# Designing an antibody against ParB

ParB is a bacterial protein that helps partition chromosomes between daughter cells. The site considered here spans helices and neighbouring loops, mixing acidic side chains with exposed hydrophobic ones, and the binder is an antibody Fv. Nothing here is measured at the bench: all structures and effects on binding are computed.

Target sequence: MLALRPTQFAIGMREVDRKTAKFRALGRKKLKAYLRRHPLPVVVGPGGVEHVVDGHHHLRACWEAGHRRVFIDVKADYSRLSSADFWVAMRKSSWTHLYDEFGGGPHRPQRLPEDIRGAADDAYRSLAWAVRRAGGFKKSAMLYAEFKWADFFRENLLIGHGVEAFDRAVKEGLRLCRSRESRRLPGAER

Starting antibody: VH: QVQLEQSGAEVKKPGSSVKVSCKASGPSINRYIISWVRQAPGQGLEWMGRIATVLGTANYAQKFQGRVTFTADKSTATSYMELRSLKSEDTAVYYCARRTRSYGHHGLGVWGLGTTVTVSS VL: DIVMTQSPLSLPVIPGEPASISCRSSQSLLNINGNNLLDWYLQKPGQSPQLLIYLASNRASGVPDRFSGSGSGTDFTLTISRVEAEDVGVYYCLQYLEGVSQTFGGGTKLEIK

Structure prediction before any mutation:
Amino acid sequence: MLALRPTQFAIGMREVDRKTAKFRALGRKKLKAYLRRHPLPVVVGPGGVEHVVDGHHHLRACWEAGHRRVFIDVKADYSRLSSADFWVAMRKSSWTHLYDEFGGGPHRPQRLPEDIRGAADDAYRSLAWAVRRAGGFKKSAMLYAEFKWADFFRENLLIGHGVEAFDRAVKEGLRLCRSRESRRLPGAER
Amino acid sequence: QVQLEQSGAEVKKPGSSVKVSCKASGPSINRYIISWVRQAPGQGLEWMGRIATVLGTANYAQKFQGRVTFTADKSTATSYMELRSLKSEDTAVYYCARRTRSYGHHGLGVWGLGTTVTVSS
Amino acid sequence: DIVMTQSPLSLPVIPGEPASISCRSSQSLLNINGNNLLDWYLQKPGQSPQLLIYLASNRASGVPDRFSGSGSGTDFTLTISRVEAEDVGVYYCLQYLEGVSQTFGGGTKLEIK
Repeated sequence: MLALRPTQFAIGMREVDRKTAKFRALGRKKLKAYLRRHPLPVVVGPGGVEHVVDGHHHLRACWEAGHRRVFIDVKADYSRLSSADFWVAMRKSSWTHLYDEFGGGPHRPQRLPEDIRGAADDAYRSLAWAVRRAGGFKKSAMLYAEFKWADFFRENLLIGHGVEAFDRAVKEGLRLCRSRESRRLPGAER
Repeated sequence: QVQLEQSGAEVKKPGSSVKVSCKASGPSINRYIISWVRQAPGQGLEWMGRIATVLGTANYAQKFQGRVTFTADKSTATSYMELRSLKSEDTAVYYCARRTRSYGHHGLGVWGLGTTVTVSS
Repeated sequence: DIVMTQSPLSLPVIPGEPASISCRSSQSLLNINGNNLLDWYLQKPGQSPQLLIYLASNRASGVPDRFSGSGSGTDFTLTISRVEAEDVGVYYCLQYLEGVSQTFGGGTKLEIK
């Protein structure tokens, strides 16, 4: 599990926390069966190092729930490429998101965390997840689509402090989904 | 490159109001949060509040709550700060500023040139 | 309410020598990820403020590498390794921990001896 290298800097810890609670509620046998049905997509890079290209929240939730193993699905083997050529290929395939928890970047891929424990919390990524679940926009097949929404929310609202602040931000996010400014975002319904 | 153009200097009497404009130009000009900051002569910077221009949602520093109103007109890419019941201590330069995506959530990377408001009897 | 205290109020320097400016907050500016939510701004004479440093230690675009920010929690320092004549002005720290409320420090005037 910790030998899998992330391909993004940030995750939404509210989404992780929900998945963790679901995984803890399953018995050991049922969770293993679930994980087998939901293998993580991986790309093999230089030195045989395995990189997770999707499902970072799933991977982090497994670790938080105390599980040691996940199932993987190898999408490509780039083990023979140089490090530079590997990251060119990864960017070309949209198998990396090199923006930090403030939406800043792009950063050098050498700055990526060594394992999923190093992924930082981006409250706006959590907001994008919550707004989608509340019906603000449709789930998109585009990789990193919810980070595009996170950046849009980061530019157009502020998540304050306190228990009620996030719920107020979800309401504002739903209103933003109806705006002209959101029309070109993945999964937008206007 | 994004720029902020502010309205010209104003001279006002105590008890009146002033409305300062801040016009944005450049890419994505209607999708930023505009902050308002003032500076009295010989004094430091004072944060007044901000407006999220897409929804028109404003937040004010407690000192100005009830006396200031921020508005935005998306069709002209212009934000406004209106300060009411003016006093001599409201004599200041009033700046608009905005964060840029490069600096994340709260970095004020772009500033207007300021608008001098003088309140005198 | 977060109180920001800068020192010194005035800092006369000789060109070519280093300078340090201190900013202290009444409470920790660390967020959950361990980032310090503090900026530094310079206002040159007759000009609008300009961003120098964000997140306590990151230089804004175009800012020379002689400027550096350090510190964590409640105590922060802006350092100029070799002061140049163009560096004169008033330096302000800004905290933004609250998300909707921000507070400037009182300012530090850097001037040539």

Antibody residues carry H: for the heavy chain or L: for the light chain, and residues without a prefix belong to ParB. Numbering is sequential along each chain.

In the starting model, the heavy chain rests against Phe152, Asn156, Leu157, Leu158 and the helical stretch around Leu176, and forms salt bridges with Asp151, Glu155 and Glu181. The light chain meets the loops bearing Phe102, Asp121 and His161. Each variant is built from, and compared with, the best design so far, called the template.

## 1. L:Leu55 to Phe

What happens when L:Leu55 in CDR-L2 becomes Phe? The substitution is predicted to weaken binding, so leucine stays. Both side chains lie against Phe102. Two aromatic rings can pair well, but this one finds no additional partner and may fit the space less comfortably.

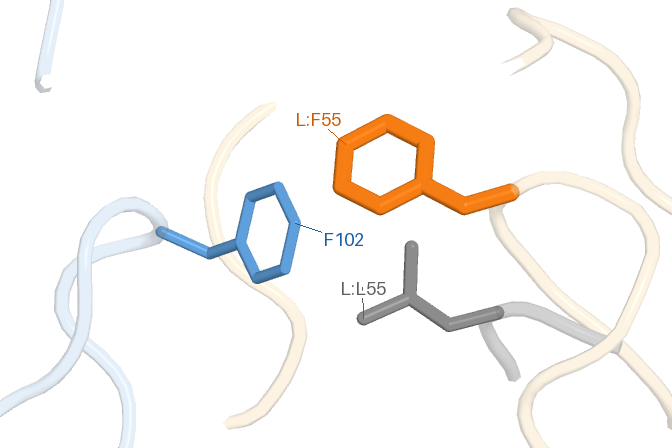
L:Leu55 to Phe beside Phe102, with the old side chain gray, the new one orange and the target's residues blue. Each close-up shows one of several predicted models, with close polar atoms joined by dashes; the discussion ignores those that don't recur across predictions.

## 2. H:Tyr32 to Ser and H:Val54 to Leu

How does the design fare with H:Tyr32 to Ser in CDR-H1 and H:Val54 to Leu in CDR-H2? It comes out ahead in the prediction and becomes the template. Leucine keeps valine's contacts with Asn156, Leu176 and Glu181 and also reaches Phe152. At H:32, either residue only grazes Glu155 and Asn156. Fuller hydrophobic packing is a plausible reason, but the substitutions arrive together, so neither can take the credit.

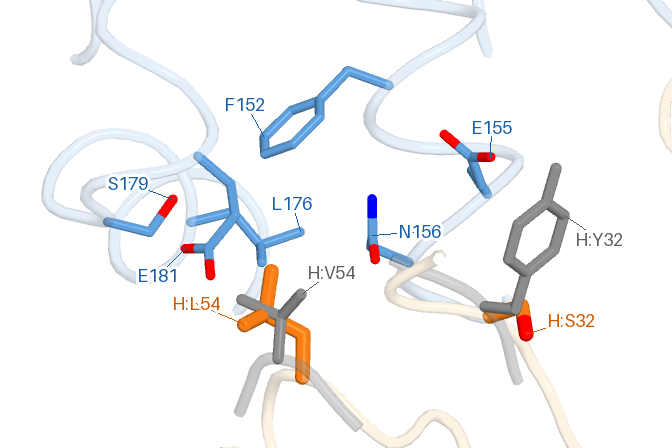
H:Val54 to Leu and H:Tyr32 to Ser, with Phe152, Glu155, Asn156, Leu176 and Glu181.

## 3. H:Leu54 to Gly and H:Gly104 to Leu

What if H:Leu54 becomes Gly while H:Gly104 in CDR-H3 becomes Leu? Predicted binding is far weaker, and the template stands. Glycine gives up the packing at H:54, while the new leucine finds no lasting partner. The antibody also shifts: despite some new contacts, H:Leu55 leaves Glu172 and Arg175, H:Ile33 leaves Leu158, and H:Arg101 approaches the similarly charged Arg154. Either substitution could contribute.

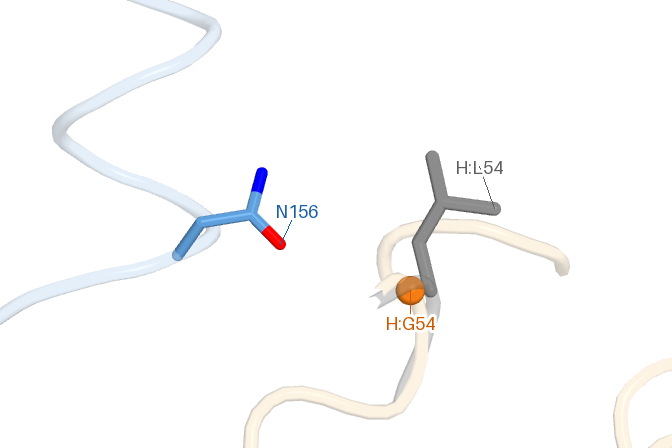
H:Leu54 to Gly near Asn156, with the old binder laid onto the new pose.

## 4. H:Arg101 to Lys and L:Asn31 to Ala

What follows from H:Arg101 to Lys in CDR-H3 with L:Asn31 to Ala in CDR-L1? The variant falls far behind in the prediction and is dropped. In the template, H:Arg101 forms salt bridges with Asp151 and Glu155, while L:Asn31 merely brushes Phe102. Lysine keeps the charge but lacks arginine's broad, forked tip, which may matter between two carboxylates. The variant cannot be placed reliably on ParB, so this remains an inference.

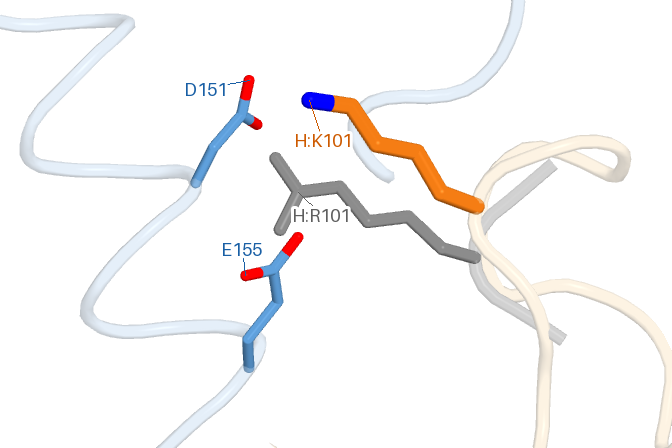
H:Arg101 to Lys, with Asp151 and Glu155.

## 5. H:Arg99 to Tyr and L:Asn33 to Gln

Where do H:Arg99 to Tyr in CDR-H3 and L:Asn33 to Gln in CDR-L1 lead? They are predicted to weaken binding greatly, and neither is kept. Both original residues donate hydrogen bonds to the target's backbone, H:Arg99 at Arg154 and L:Asn33 at Asp121. Such bonds depend on reach and angle, which the replacements may disturb, though there is no dependable model of this complex to check.

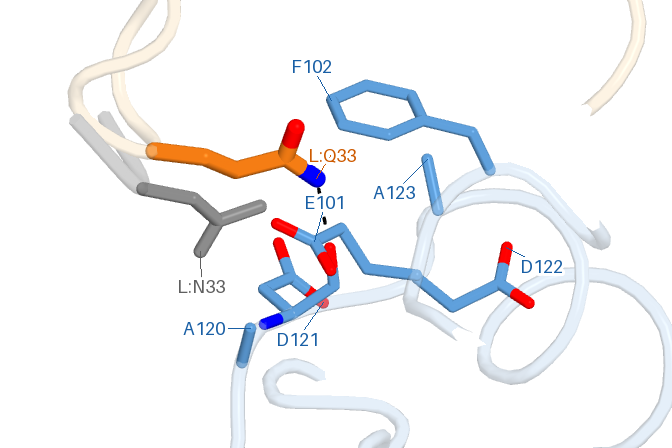
L:Asn33 to Gln, with Glu101, Phe102, Ala120 and Asp121.

## 6. H:Leu54 to Gln and H:Arg101 to Pro

And if H:Leu54 becomes Gln and H:Arg101 becomes Pro? The prediction puts this pair far behind, leaving the template unchanged. Glutamine brings a polar amide to a position that faced Phe152 and Leu176. Proline cannot form arginine's salt bridges and restricts the loop's backbone. Both are plausible costs, but the variant's position on the target is too uncertain to show its contacts.

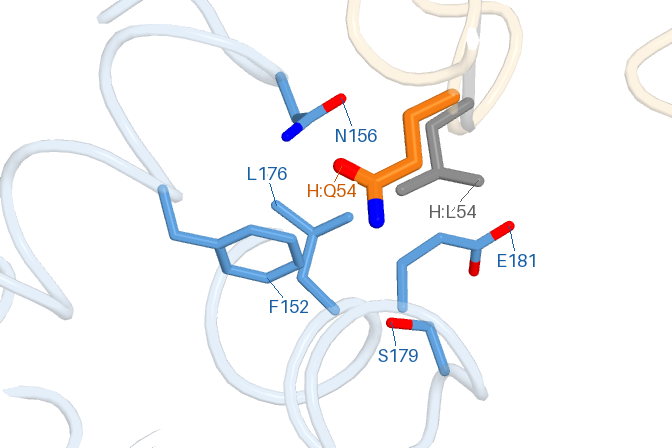
H:Leu54 to Gln near Phe152, Asn156, Leu176 and Glu181, with the variant laid onto the template's pose.

## 7. H:Ser32 to Arg and L:Asn33 to Lys

What do two added positive charges, H:Ser32 to Arg and L:Asn33 to Lys, do? Predicted binding is about the same, so the template is retained. The arginine lies against Asn156 and Glu181, hydrogen-bonds to Asn156 and makes a backbone-to-backbone bond with Glu155. The lysine trades the backbone bond at Asp121 for a salt bridge. Elsewhere, H:Arg31 gains a salt bridge to Glu155, but the bonds from H:Arg99 to Arg154 and L:Asn35 to Glu101 disappear. Gains and losses appear to cancel.

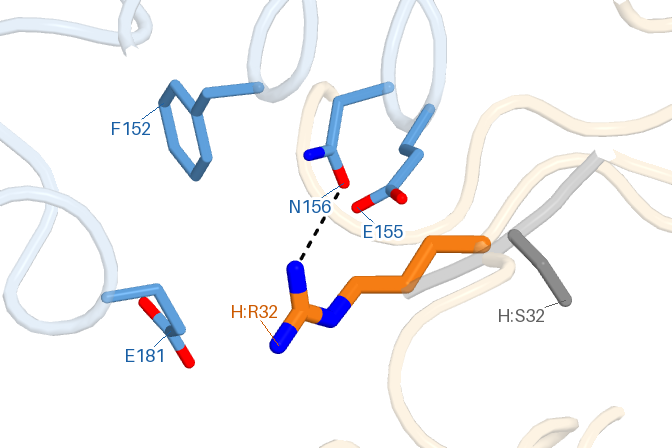
H:Ser32 to Arg, with Phe152, Glu155, Asn156 and Glu181.

## 8. H:Leu54 to Phe and H:Arg101 to Tyr

How about two aromatic substitutions, H:Leu54 to Phe and H:Arg101 to Tyr? Together they are predicted to weaken binding sharply and are set aside. Phenylalanine occupies much the same patch as leucine, exchanging Phe152 for Ser179. Tyrosine leans on Arg154, but the salt bridges to Asp151 and Glu155 are gone, as is the H:Arg99 bond to the Arg154 backbone. Lost charge pairing is a likely cause, although bulk at H:54 may add to it.

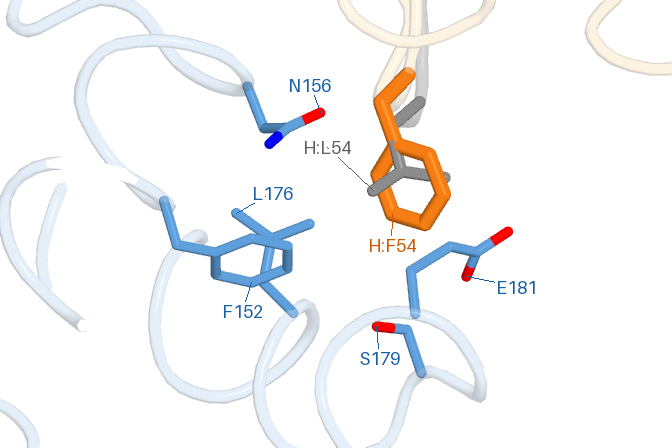
H:Leu54 to Phe among Phe152, Asn156, Leu176, Ser179 and Glu181.

## 9. L:Leu97 to Tyr

What is the effect of L:Leu97 to Tyr in CDR-L3? It is predicted to strengthen binding and enters the template. Leucine has no persistent contact with ParB, whereas tyrosine settles against His161 and hydrogen-bonds to it through its own backbone. The gain belongs to this single substitution, perhaps because the ring both suits the flat histidine and helps position the loop.

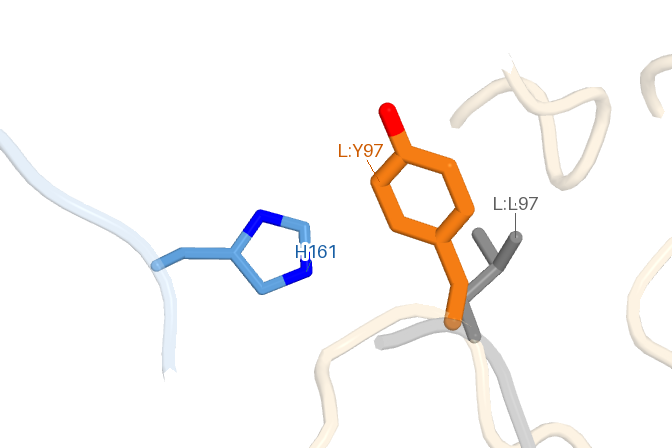
L:Leu97 to Tyr beside His161.

## 10. L:Glu98 to Leu

One position along, what does L:Glu98 to Leu do? It comes out far behind in the prediction, so glutamate stays. In the template, glutamate only skims His161, while leucine packs against it, so the contacts do not explain the loss. A charged residue may simply suit this part of the loop better.

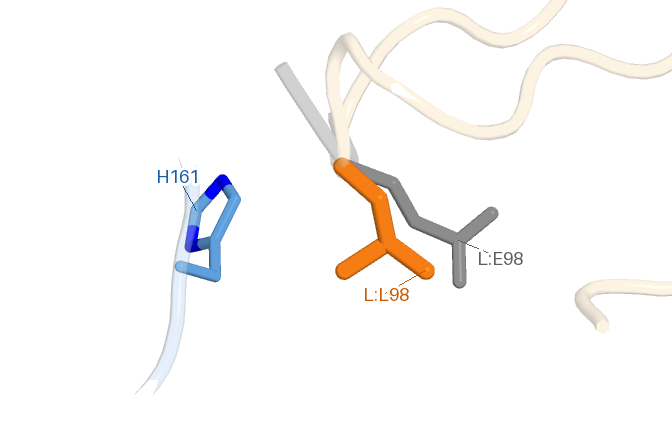
L:Glu98 to Leu beside His161.

## 11. H:Gly104 to Leu and L:Ile32 to Asp

What comes of pairing H:Gly104 to Leu with L:Ile32 to Asp in CDR-L1? Modelled binding is much weaker, and both are discarded. H:104 swaps a faint contact with the target's Gly104 for one with Phe102, and L:32 loses its marginal contact with Asp121. These small changes explain little. Aspartate may be repelled by Asp121, and since both variants carrying H:Leu104 fare badly, CDR-H3 may need glycine's flexibility.

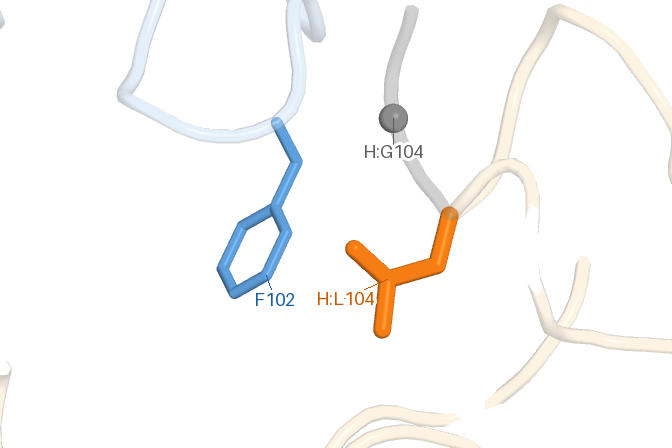
H:Gly104 to Leu near Phe102, with the old binder laid onto the new pose.

## 12. H:Leu54 to Ile

Does moving a branch, with H:Leu54 to Ile, make a difference? The variant comes out roughly level in the prediction, and leucine remains. Isoleucine holds on to Asn156, Leu176 and Glu181 but not Phe152. That contact therefore seems dispensable, which cautions against using it to explain the gain in variant 2.

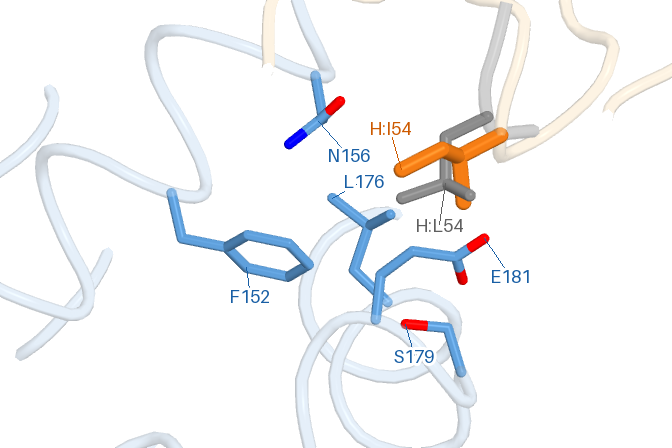
H:Leu54 to Ile among Phe152, Asn156, Leu176 and Glu181.

## 13. H:Leu55 to Val and H:Thr57 to Ser

What if CDR-H2 is trimmed by H:Leu55 to Val and H:Thr57 to Ser? The pair is predicted to weaken binding and is not carried forward. Leucine spans Glu172, Arg175 and Leu176 along a helix. Valine packs against Leu176 alone, though its backbone hydrogen-bonds to Arg175. H:57 makes only glancing contact in either form, so reduced coverage by H:55 is the likelier explanation.

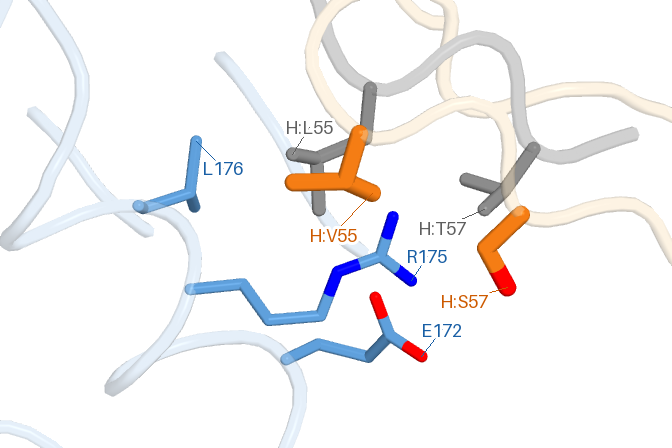
H:Leu55 to Val and H:Thr57 to Ser, with Glu172, Arg175 and Leu176.

## 14. H:Tyr103 to Phe and H:His106 to Tyr

How do H:Tyr103 to Phe and H:His106 to Tyr, both in CDR-H3, affect the design? This variant comes out ahead in the prediction and becomes the template. H:Phe103 rests on the target's Gly103, where tyrosine had no stable contact. H:Tyr106 keeps histidine's contact with Phe102 and adds packing and a hydrogen bond to Arg154. A glycine leaves backbone exposed for a ring to cover, and tyrosine reaches farther than histidine, so either substitution may help.

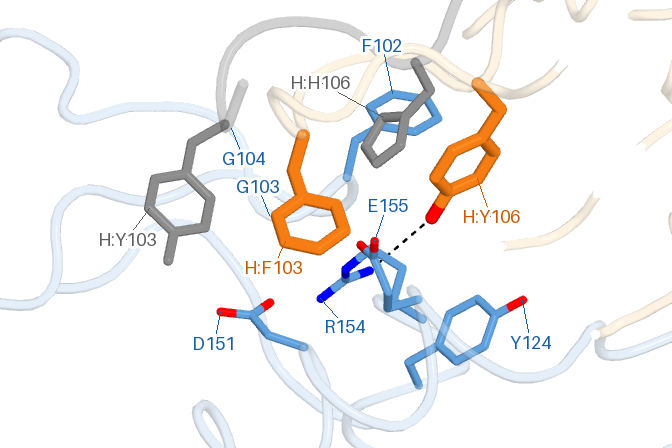
H:His106 to Tyr and H:Tyr103 to Phe, with the target's Phe102, Gly103, Tyr124 and Arg154.

## What ParB wants from a binder

The best design carries H:Tyr32 to Ser, H:Val54 to Leu, H:Tyr103 to Phe, H:His106 to Tyr and L:Leu97 to Tyr. It comes out far ahead of the start in the prediction, and its interface is modelled with confidence.

Final antibody: VH: QVQLEQSGAEVKKPGSSVKVSCKASGPSINRSIISWVRQAPGQGLEWMGRIATLLGTANYAQKFQGRVTFTADKSTATSYMELRSLKSEDTAVYYCARRTRSFGHYGLGVWGLGTTVTVSS VL: DIVMTQSPLSLPVIPGEPASISCRSSQSLLNINGNNLLDWYLQKPGQSPQLLIYLASNRASGVPDRFSGSGSGTDFTLTISRVEAEDVGVYYCLQYYEGVSQTFGGGTKLEIK

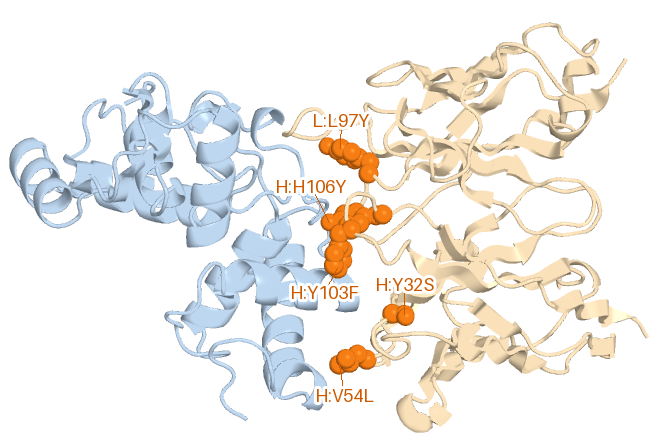
The final complex, with ParB pale blue, the antibody pale orange and the side chains that differ from the start as orange spheres.

Around Leu176, the predictions favor medium-sized aliphatic side chains: leucine or isoleucine at H:54 and leucine at H:55. They favor keeping arginine at H:101 for Glu155 and at H:99 for the Arg154 backbone, although neither is changed in isolation. Rings suit particular places: tyrosine at L:97 against His161 and, as a pair, phenylalanine at H:103 and tyrosine at H:106 by Gly103, Phe102 and Arg154.

The predictions disfavor phenylalanine at L:55 and leucine at L:98. On the less certain evidence of paired substitutions, they also disfavor glycine, glutamine or phenylalanine at H:54, a shorter side chain at H:55 and leucine at H:104. Extra positive charge at H:32 and L:33 brings no predicted benefit despite the nearby acids, so a new contact should be weighed against those it displaces.